# Changes to a minibinder against a metallo-beta-lactamase domain-containing protein

The target was a metallo-beta-lactamase domain-containing protein.

Target sequence: MQIIYQPMGQYQTNCYIVTINGKDFIVDPGVGATSWVLANVKNPIAILNTHGHFDHVWSNAELKEKLNIPIVIHEKDAFFLQKDQFGMQMPKSEPDILVHGDQTLDIAGEKITFIHFPGHTPGCSVIDFGDFWCSGDFIFKGSIGRVDFPYSDPEDMKASLKKFKSIEYNKPVYPGHGEPTSIQAEQRFVDYWLSAI

Starting binder sequence: MKVKVEAFNKTEEAEEVKKELESMEAEEAKRYLFAMGEIFPLEGGKKLYFLRVKVLDEEKPVYEVEANLSIDGEPKLLKYIIEEE

This is the structural model for those sequences.
């Protein structure tokens, strides 16, 4: 299992390509991601969105059209794909597979788990590939997703942080912004964040 | 065309963030304050995340900002008042 990434656009949003058994999964293709993705995939299978904010989904529509692959997102964030976000004129996209709760999907013979961690957005999810997480904007290296945007919920984030603290395994974490971290490294700060938000 | 930043924290790190914010155009700084899922990268393994932005006065744009500066994975909460010049 291999992972590569490129920060995209002025917001430096990490777009990931995860390769499993010769199958490429595209995570959060943001602003300007299309050319980089097309240069680096060999067998594109699906677009996976951790959440619906514009900087994570900007290239969804273009990549779906060019590669003829489905878009997968949590049901509670699906509305973001059709919404005018802050007047940014984001290309709208149609999700093909909606995730409900915590759900393991079988996509082209690969098991991929979405773990629901709402707070930053209603459908904010971690994507668990087995060997590692793509955490989107739930947790970062030494930070968490902010909860003062439209549709954010600080109480959901507190519950999500408690759920995260209860995880007894450790995996590498590839966040929506910044450098990789790990579950155990970020669990150290959960009580700090619970008191700050 | 710039922002004026007053730091509540008097540390070297807080001053570094203040200078970075003051170096950009006011519209760019505002985009970071209100854009979704934004990280504001700094050199040396430092990353700035905005946690909470409160608008104190929309007609004289003044913001109370709580930010987290992650330094090598260690969080540091910073507080600012930011206003357009």
């Amino acid at each position: 299992m291999q992972i590569i990434y490129q920060p995209m656009g002025q917001y430096q949003t990490n777009c990931y390509i995860v390769t499993i058994n010769g199958k490429d999964f595209i995570v959060d293709p943001g602003v300007g991601a299309t050319s980089w993705v097309l240069a680096n995939v060999k067998n594109p299978i699906a677009i996976l969105n951790t959440h619906g904010h514009f900087d994570h989904v900007w290239s969804n529509a273009e990549l779906k059209e060019k590669l003829n692959i489905p878009i997968v997102i949590h049901e509670k964030d699906a509305f973001f794909l059709q919404k005018d976000q802050f007047g940014m004129q984001m290309p709208k996209s149609e999700p093909d597979i909606l995730v409900h709760g915590d759900q393991t999907l079988d996509i082209a013979g690969e098991k991929i788990t979405f773990i629901h961690f709402p707070g930053h957005t209603p459908g904010c999810s971690v994507i668990d590939f087995g060997d590692f997480w793509c955490s989107g904007d739930f947790i970062f290296k030494g930070s968490i997703g902010r909860v003062d945007f439209p549709y954010s919920d600080p109480e959901d984030m507190k519950a999500s942080l408690k759920k995260f603290k209860s995880i007894e395994y450790n995996k590498p974490v590839y966040p929506g912004h910044g450098e990789p971290t790990s579950i155990q490294a970020e669990q150290r700060f959960v009580d700090y964040w619970l008191s700050a938000i | 065309m710039k922002v004026k930043v007053e730091a509540f924290n008097k540390t070297e790190e807080a001053e570094e963030v203040k200078k970075e914010l003051e170096s950009m155009e006011a519209e760019e700084a505002k985009r970071y304050l209100f854009a979704m899922g934004e990280i504001f990268p700094l050199e040396g393994g430092k990353k700035l995340y905005f946690l909470r932005v409160k608008v104190l006065d929309e007609e004289k744009p003044v913001y109370e900002v709580e930010a987290n500066l992650s330094i090598d994975g260690e969080p540091k909460l910073l507080k600012y008042i930011i206003e357009e010049e």

All structures and outcomes here were computed from a structural model, and none was confirmed by measurement.

## 1. R31M

The binder's Arg31, in helix 2, only grazed the target's Gln10. Changing it to methionine was predicted to improve binding, and this variant became the current lead. Met31 made light contact with the target's Gln10 and Tyr11. An uncharged, flexible side chain may sit more easily beside the tyrosine ring, though such faint contacts explain little.

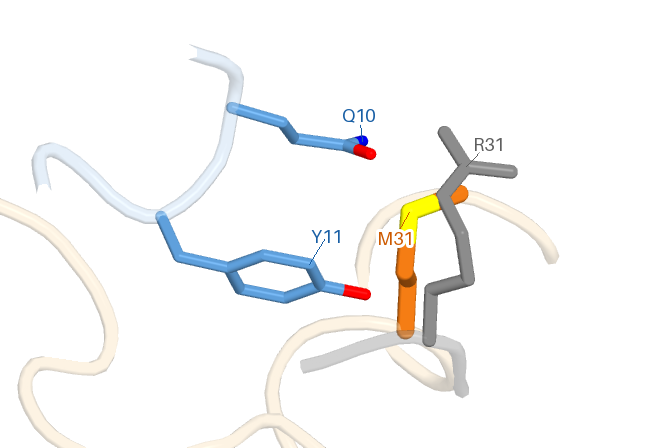
R31M beside the target's Gln10 and Tyr11, with the old side chain gray, the new one orange and target residues blue. Here and below, any dashes link polar atoms that lie close in one sampled model; the description keeps to bonds found in a majority of the models.

## 2. M36E+G37N+G73H

All three changes fell in binder loops. Met36 lay against the target's His53, Phe54, Asp55, Phe86 and Phe149. Gly37 brushed the target's Phe149 and His177, and Gly73 its Lys141, Gly142 and Phe189.

The combination was computed to be highly unfavorable and was dropped. No reliable bound arrangement emerged. A carboxylate among the target's aromatic rings and near its Asp55 could be costly, as could side chains in place of the glycines, but the effects could not be separated.

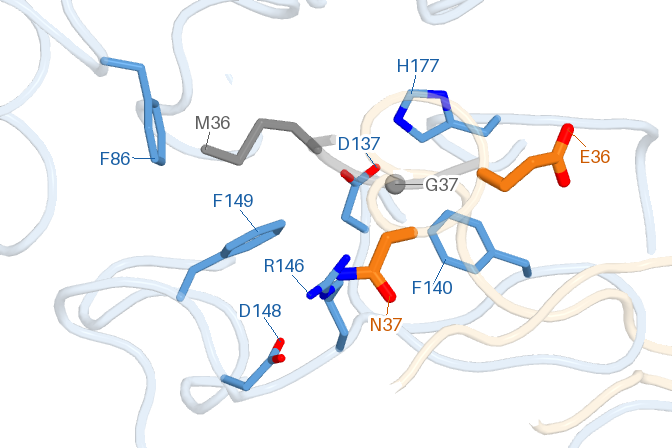
M36E+G37N overlaid on the earlier design's pose, near the target's Phe86, Arg146, Phe149 and His177.

## 3. E38D+D72H+P75A

In the binder's loops, Glu38 rested on the target's His177, while Asp72 just reached its Lys141. The binder's Pro75, in strand 5, nestled against the target's Phe189, Tyr192 and Trp193.

Together the changes were expected to reduce affinity sharply, so the current lead stood. The variant could not be placed on the target with confidence. Losing the proline ring from an aromatic patch was one plausible cause, and shortening the acidic side chain at position 38 was another.

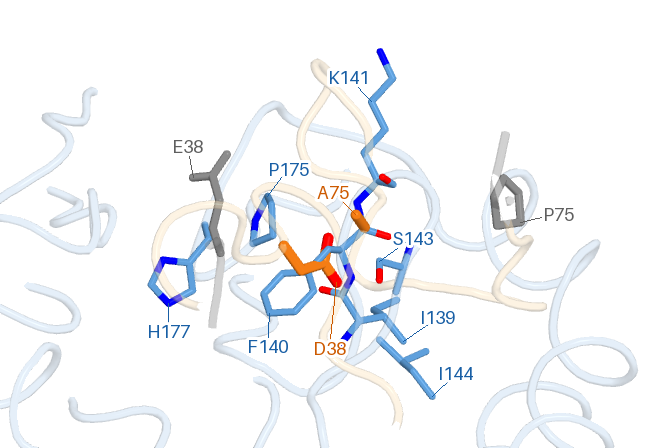
E38D+P75A overlaid on the earlier design's pose, with the target's Phe140, Lys141, Ser143 and His177.

## 4. A35Y+E74Y+P75W

This variant introduced three large aromatic residues. The binder's loop residue Ala35 had touched the target's Tyr11. In strand 5, Glu74 had formed a salt bridge with the target's Arg188 and leaned on its Phe189, while Pro75 had occupied the adjoining aromatic patch.

The set was predicted to diminish binding greatly and was not kept. With no dependable model of the complex, new contacts were unknown. Crowding where small side chains had fitted, loss of the charge pair, or both may have been responsible.

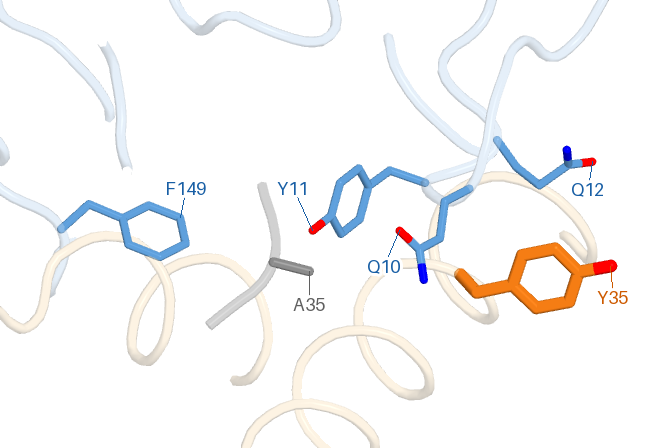
A35Y overlaid on the earlier design's pose, near the target's Gln10, Tyr11, Gln12 and Phe149.

## 5. F34Y+Y49L+F50L

The binder's Phe34, in helix 2, skimmed the target's Phe149. In strand 3, Tyr49 lay on the target's Phe140 and Ser143, and Phe50 lightly met its Arg146.

These changes were predicted to impair binding severely, leaving the current lead in place. Tyr34 grazed the target's Phe86, Leu49 kept the old partners, and Leu50 settled against the target's Arg146. Hydrogen bonds shifted elsewhere: the binder's Gly37, Glu38 and Arg52 gained them, while Leu33 lost its bond to the target's Arg146 and Asn68 its bond to the target's Gly142. Leucine may be a poor substitute for a flat ring at position 49, but the contacts did not single out a cause.

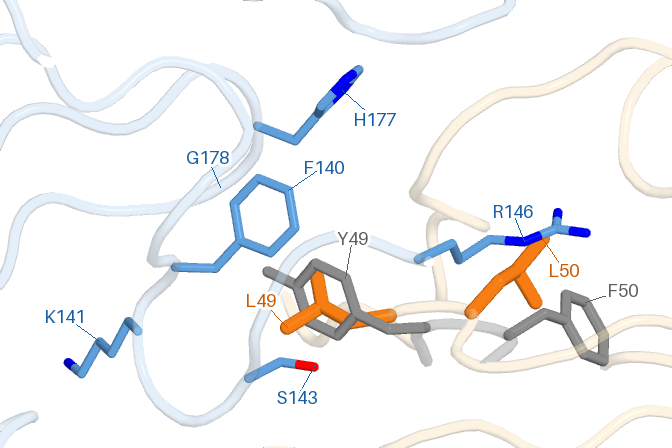
Y49L+F50L with the target's Phe140, Ser143 and Arg146.

## 6. Y49K

Here the binder's Tyr49, which covered the target's Phe140 and Ser143, was changed alone. Lysine was computed to be strongly unfavorable and was discarded. It still reached Phe140 but no longer Ser143. The binder's Ile39 also came against the target's Phe140, while Ser70 lost its hold on the target's Lys141 and Gly142. This surface probably prefers an aromatic ring to a flexible, positively charged chain.

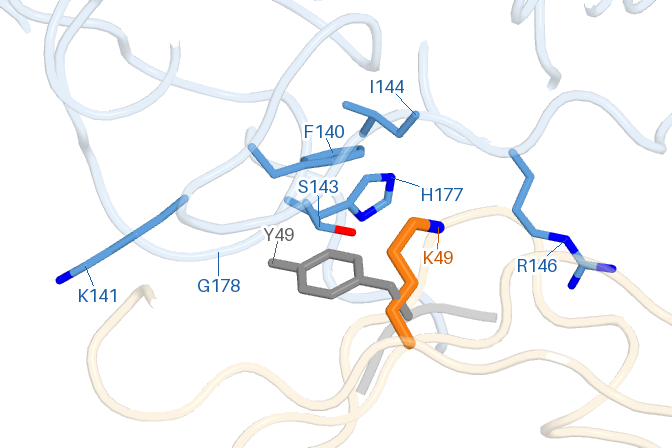
Y49K among the target's Phe140, Lys141, Ser143 and Arg146.

## 7. A35E+V53K+N68W

The binder's Ala35 touched the target's Tyr11, and the backbone of Val53, in strand 3, hydrogen-bonded to the target's Asp148. In strand 4, Asn68 hydrogen-bonded to the target's Gly142 backbone and Ser143 and rested on its Trp193.

The variant was expected to reduce affinity substantially and was set aside. Its position on the target was uncertain. Tryptophan may have been too large for position 68, although either new charge could also have contributed.

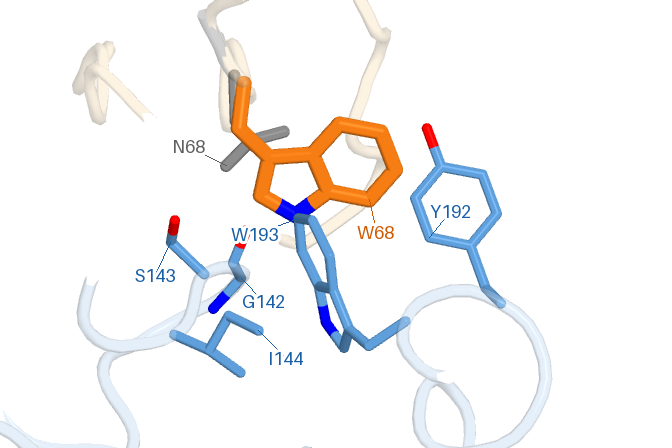
N68W overlaid on the earlier design's pose, near the target's Gly142, Ser143, Tyr192 and Trp193.

## 8. E74W

This change isolated the binder's Glu74, which paired with the target's Arg188 and contacted its Phe189. Tryptophan was predicted to diminish binding markedly, and glutamate stayed. No trustworthy complex was obtained. The result suggested that the salt bridge mattered, and that a large ring could not replace it even with a phenylalanine nearby.

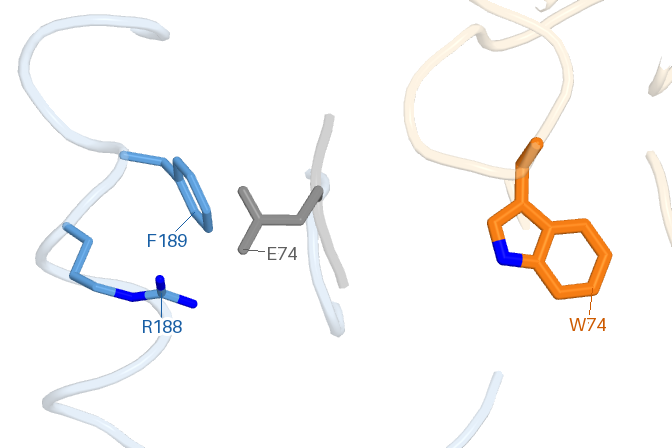
E74W overlaid on the earlier design's pose, beside the target's Arg188 and Phe189.

## 9. F34W+F50D+G73I

These binder residues made only glancing contacts: Phe34 with the target's Phe149, Phe50 with its Arg146, and Gly73 with its Lys141, Gly142 and Phe189.

Replacing them together was computed to be very unfavorable, and the current lead was retained. The model gave no convincing placement, and the old contacts did not explain so large an effect. The changes may have disturbed the binder's own fold, since aspartate suits strands poorly and isoleucine cannot adopt many of glycine's backbone angles.

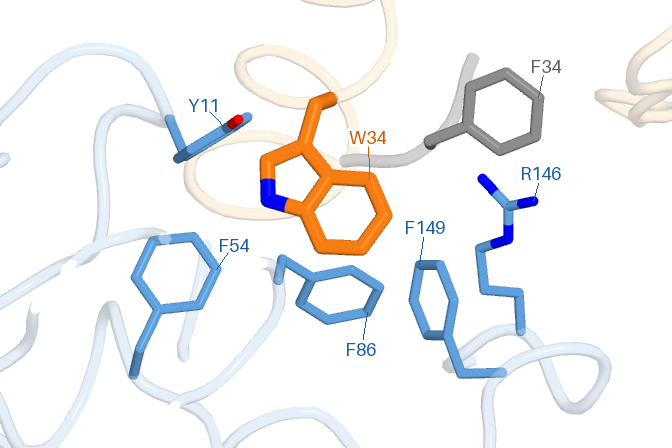
F34W overlaid on the earlier design's pose, among the target's Tyr11, Phe54, Phe86 and Phe149.

## 10. M36G+Y49F+N68A

Each change trimmed a binder side chain. Met36 had contacted the target's cluster around Phe54, Phe86 and Phe149, and Tyr49 its Phe140 and Ser143. Asn68 had hydrogen-bonded to the target's Gly142 and Ser143 and touched its Trp193.

The combination was expected to enhance affinity and became the current lead, with R31M carried along. Gly36 made only light contacts, Phe49 kept the tyrosine's partners, and Ala68 stayed on Trp193 without the hydrogen bonds. The binder's Glu38 gained packing against the target's Phe140 and Arg146, and Phe50 against that same arginine, although Leu51 lost contact with the target's Trp193. Smaller side chains may have let neighboring residues settle closer, but no single change could be credited.

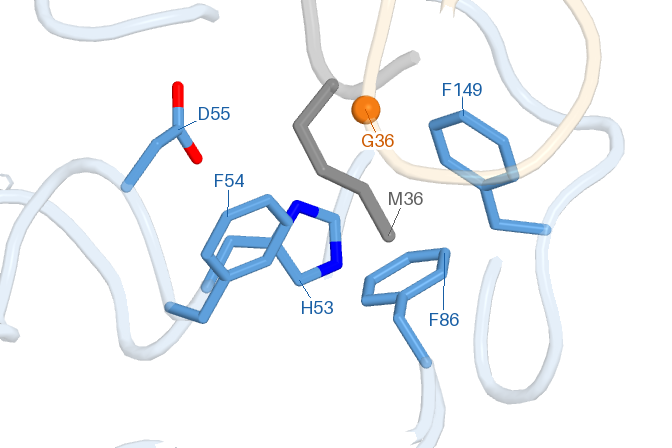
M36G with the target's His53, Phe54, Asp55, Phe86 and Phe149.

## 11. I39H

The binder's Ile39, in strand 2, sat against the target's His177. Histidine was predicted to leave binding about the same and was not adopted. His39 kept that contact, added a hydrogen bond to it and reached the target's Gln12. The binder's Ala35 gained a backbone hydrogen bond to the target's Tyr11, and Lys47 met the target's Gly178. The cost of removing water from a polar ring may have offset these additions.

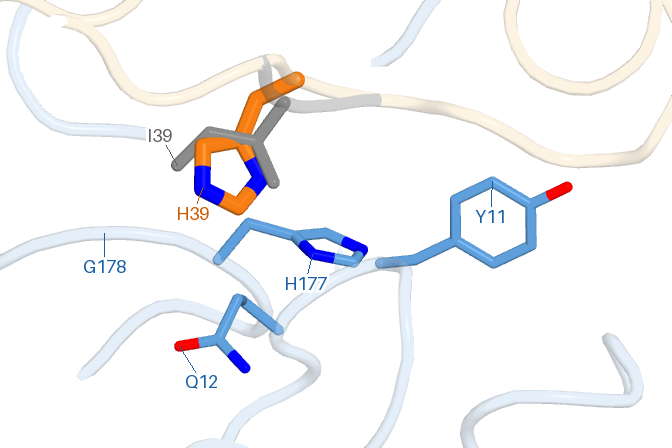
I39H near the target's Tyr11, Gln12, His177 and Gly178.

## 12. I39M

The same Ile39, still against the target's His177, was next changed to methionine. This was predicted to boost binding, and I39M joined the current lead. Met39 spanned the target's His177 and Gly178. The binder's Tyr32 gained hydrogen bonds to the target's Gln10 and Arg146, and the Ala35 backbone bonded to the target's Tyr11. Meanwhile Met31 lost packing against that tyrosine, and Glu74 against the target's Phe189. An unbranched, nonpolar chain probably followed this surface better, with little cost for shedding water.

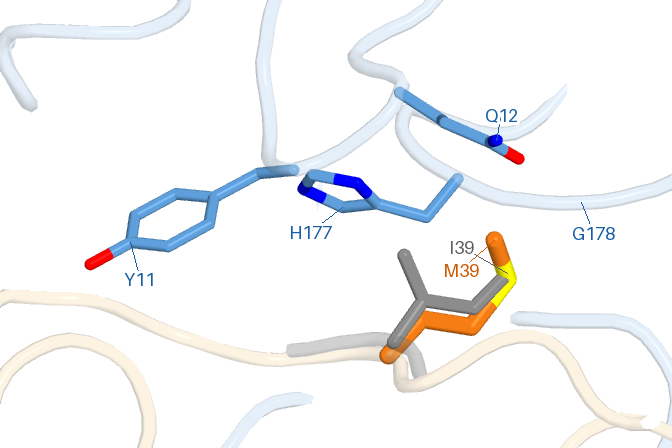
I39M near the target's Tyr11, Gln12, His177 and Gly178.

## 13. A35N

In the current lead, Ala35 bonded through its backbone to the target's Tyr11 and touched the target's Phe86. Asparagine was expected to reduce affinity greatly, so alanine remained. The backbone bond survived, but the Phe86 contact did not. The binder's Met31, Met39 and Phe50 also drew away from the target's Met88, Gly178 and Arg146, respectively, though Glu74 regained the target's Phe189. A polar amide seemed ill suited to this hydrophobic spot.

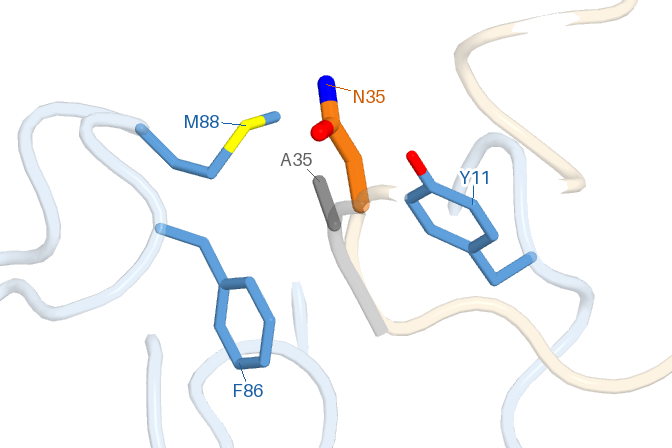
A35N beside the target's Tyr11, Phe86 and Met88.

## 14. E74I

The binder's Glu74 now contacted the target only through the salt bridge to Arg188. Changing it to isoleucine was predicted to impair binding heavily, and the current lead was unchanged. As with tryptophan, no reliable bound arrangement was found. That aliphatic and aromatic replacements fared alike pointed to the negative charge as the likely requirement.

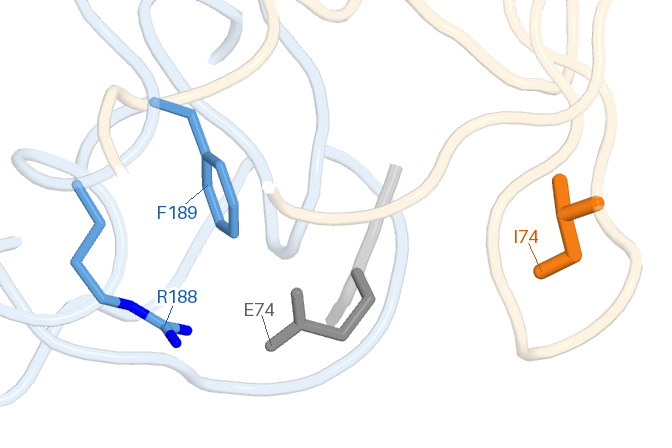
E74I overlaid on the earlier design's pose, beside the target's Arg188 and Phe189.

## 15. A35I+P41T+L51Y

The binder's Ala35 engaged the target's Tyr11 and Phe86. Pro41, in strand 2, brushed the target's Gln12, and Leu51, in strand 3, again lay on the target's Trp193.

This variant was computed to be unfavorable and was not carried forward. Ile35 kept the backbone bond and contacted the target's Phe54, Phe86 and Met88. Tyr51 reached the target's Trp193 and Ile197, while Thr41 had no consistent partner. The binder's Glu74 and Leu77 gained packing, but Lys47 lost its salt bridge to the target's Glu179, and Ser70 its contact with the target's Gly142. Added bulk may have shifted the binder, trading useful interactions for extra hydrophobic contact.

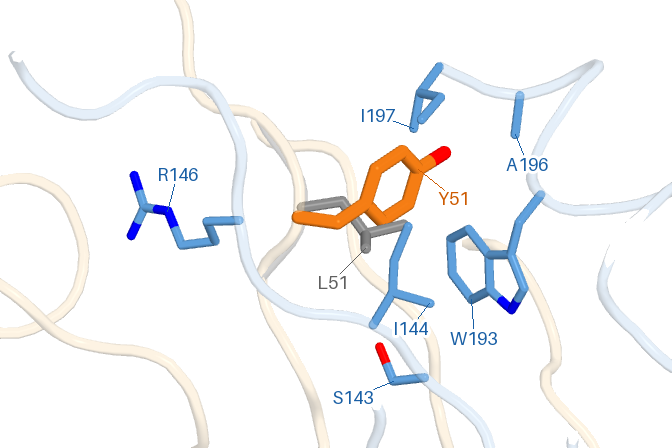
L51Y with the target's Arg146, Trp193, Ala196 and Ile197.

## The final design and what the target prefers

The best design was variant 12, carrying R31M+M36G+I39M+Y49F+N68A. Relative to the start, these changes together were predicted to improve binding greatly.

Final binder sequence: MKVKVEAFNKTEEAEEVKKELESMEAEEAKMYLFAGGEMFPLEGGKKLFFLRVKVLDEEKPVYEVEAALSIDGEPKLLKYIIEEE

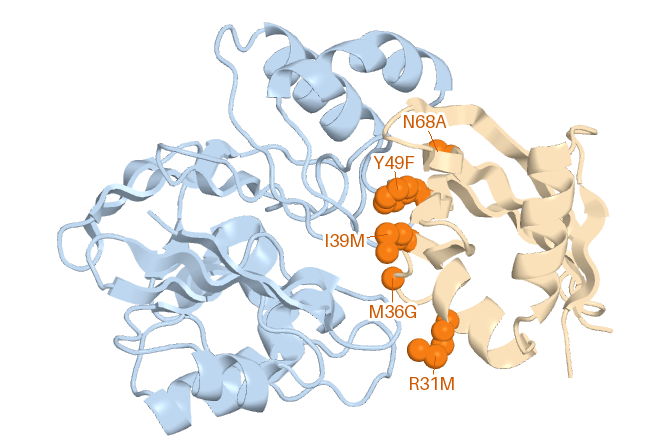
The whole final complex, with the target pale blue, the binder pale orange and side chains that differ from the start as orange spheres.

In the modelled complex, binder residues 31 to 39 carried much of the interface. The backbones of Tyr32, Leu33 and Gly37 hydrogen-bonded to the target's Arg146, and those of Met31 and Ala35 to its Tyr11. Glu38 bonded to the target's His120 and Arg146 despite lying near its like-charged Asp137. Further along, the binder's strands covered the target's Phe140 and its Phe189, Tyr192 and Trp193 patch, with salt bridges from Lys47 to the target's Glu179 and from Glu74 to its Arg188.

On the evidence of single changes, the predictions favored a binder with methionine at 31 and 39, small nonpolar alanine at 35, an aromatic ring at 49 and glutamate at 74. Less directly, through combined changes, they favored glycine at 36 and alanine at 68, along with keeping Gly37, Glu38, Lys47, Phe50, Gly73 and Pro75. They weighed against removing the charge at 74, or placing lysine at 49 or a polar amide at 35. Every variant that introduced a tryptophan or tyrosine was also disfavored, and extra contacts alone did not ensure better predicted binding.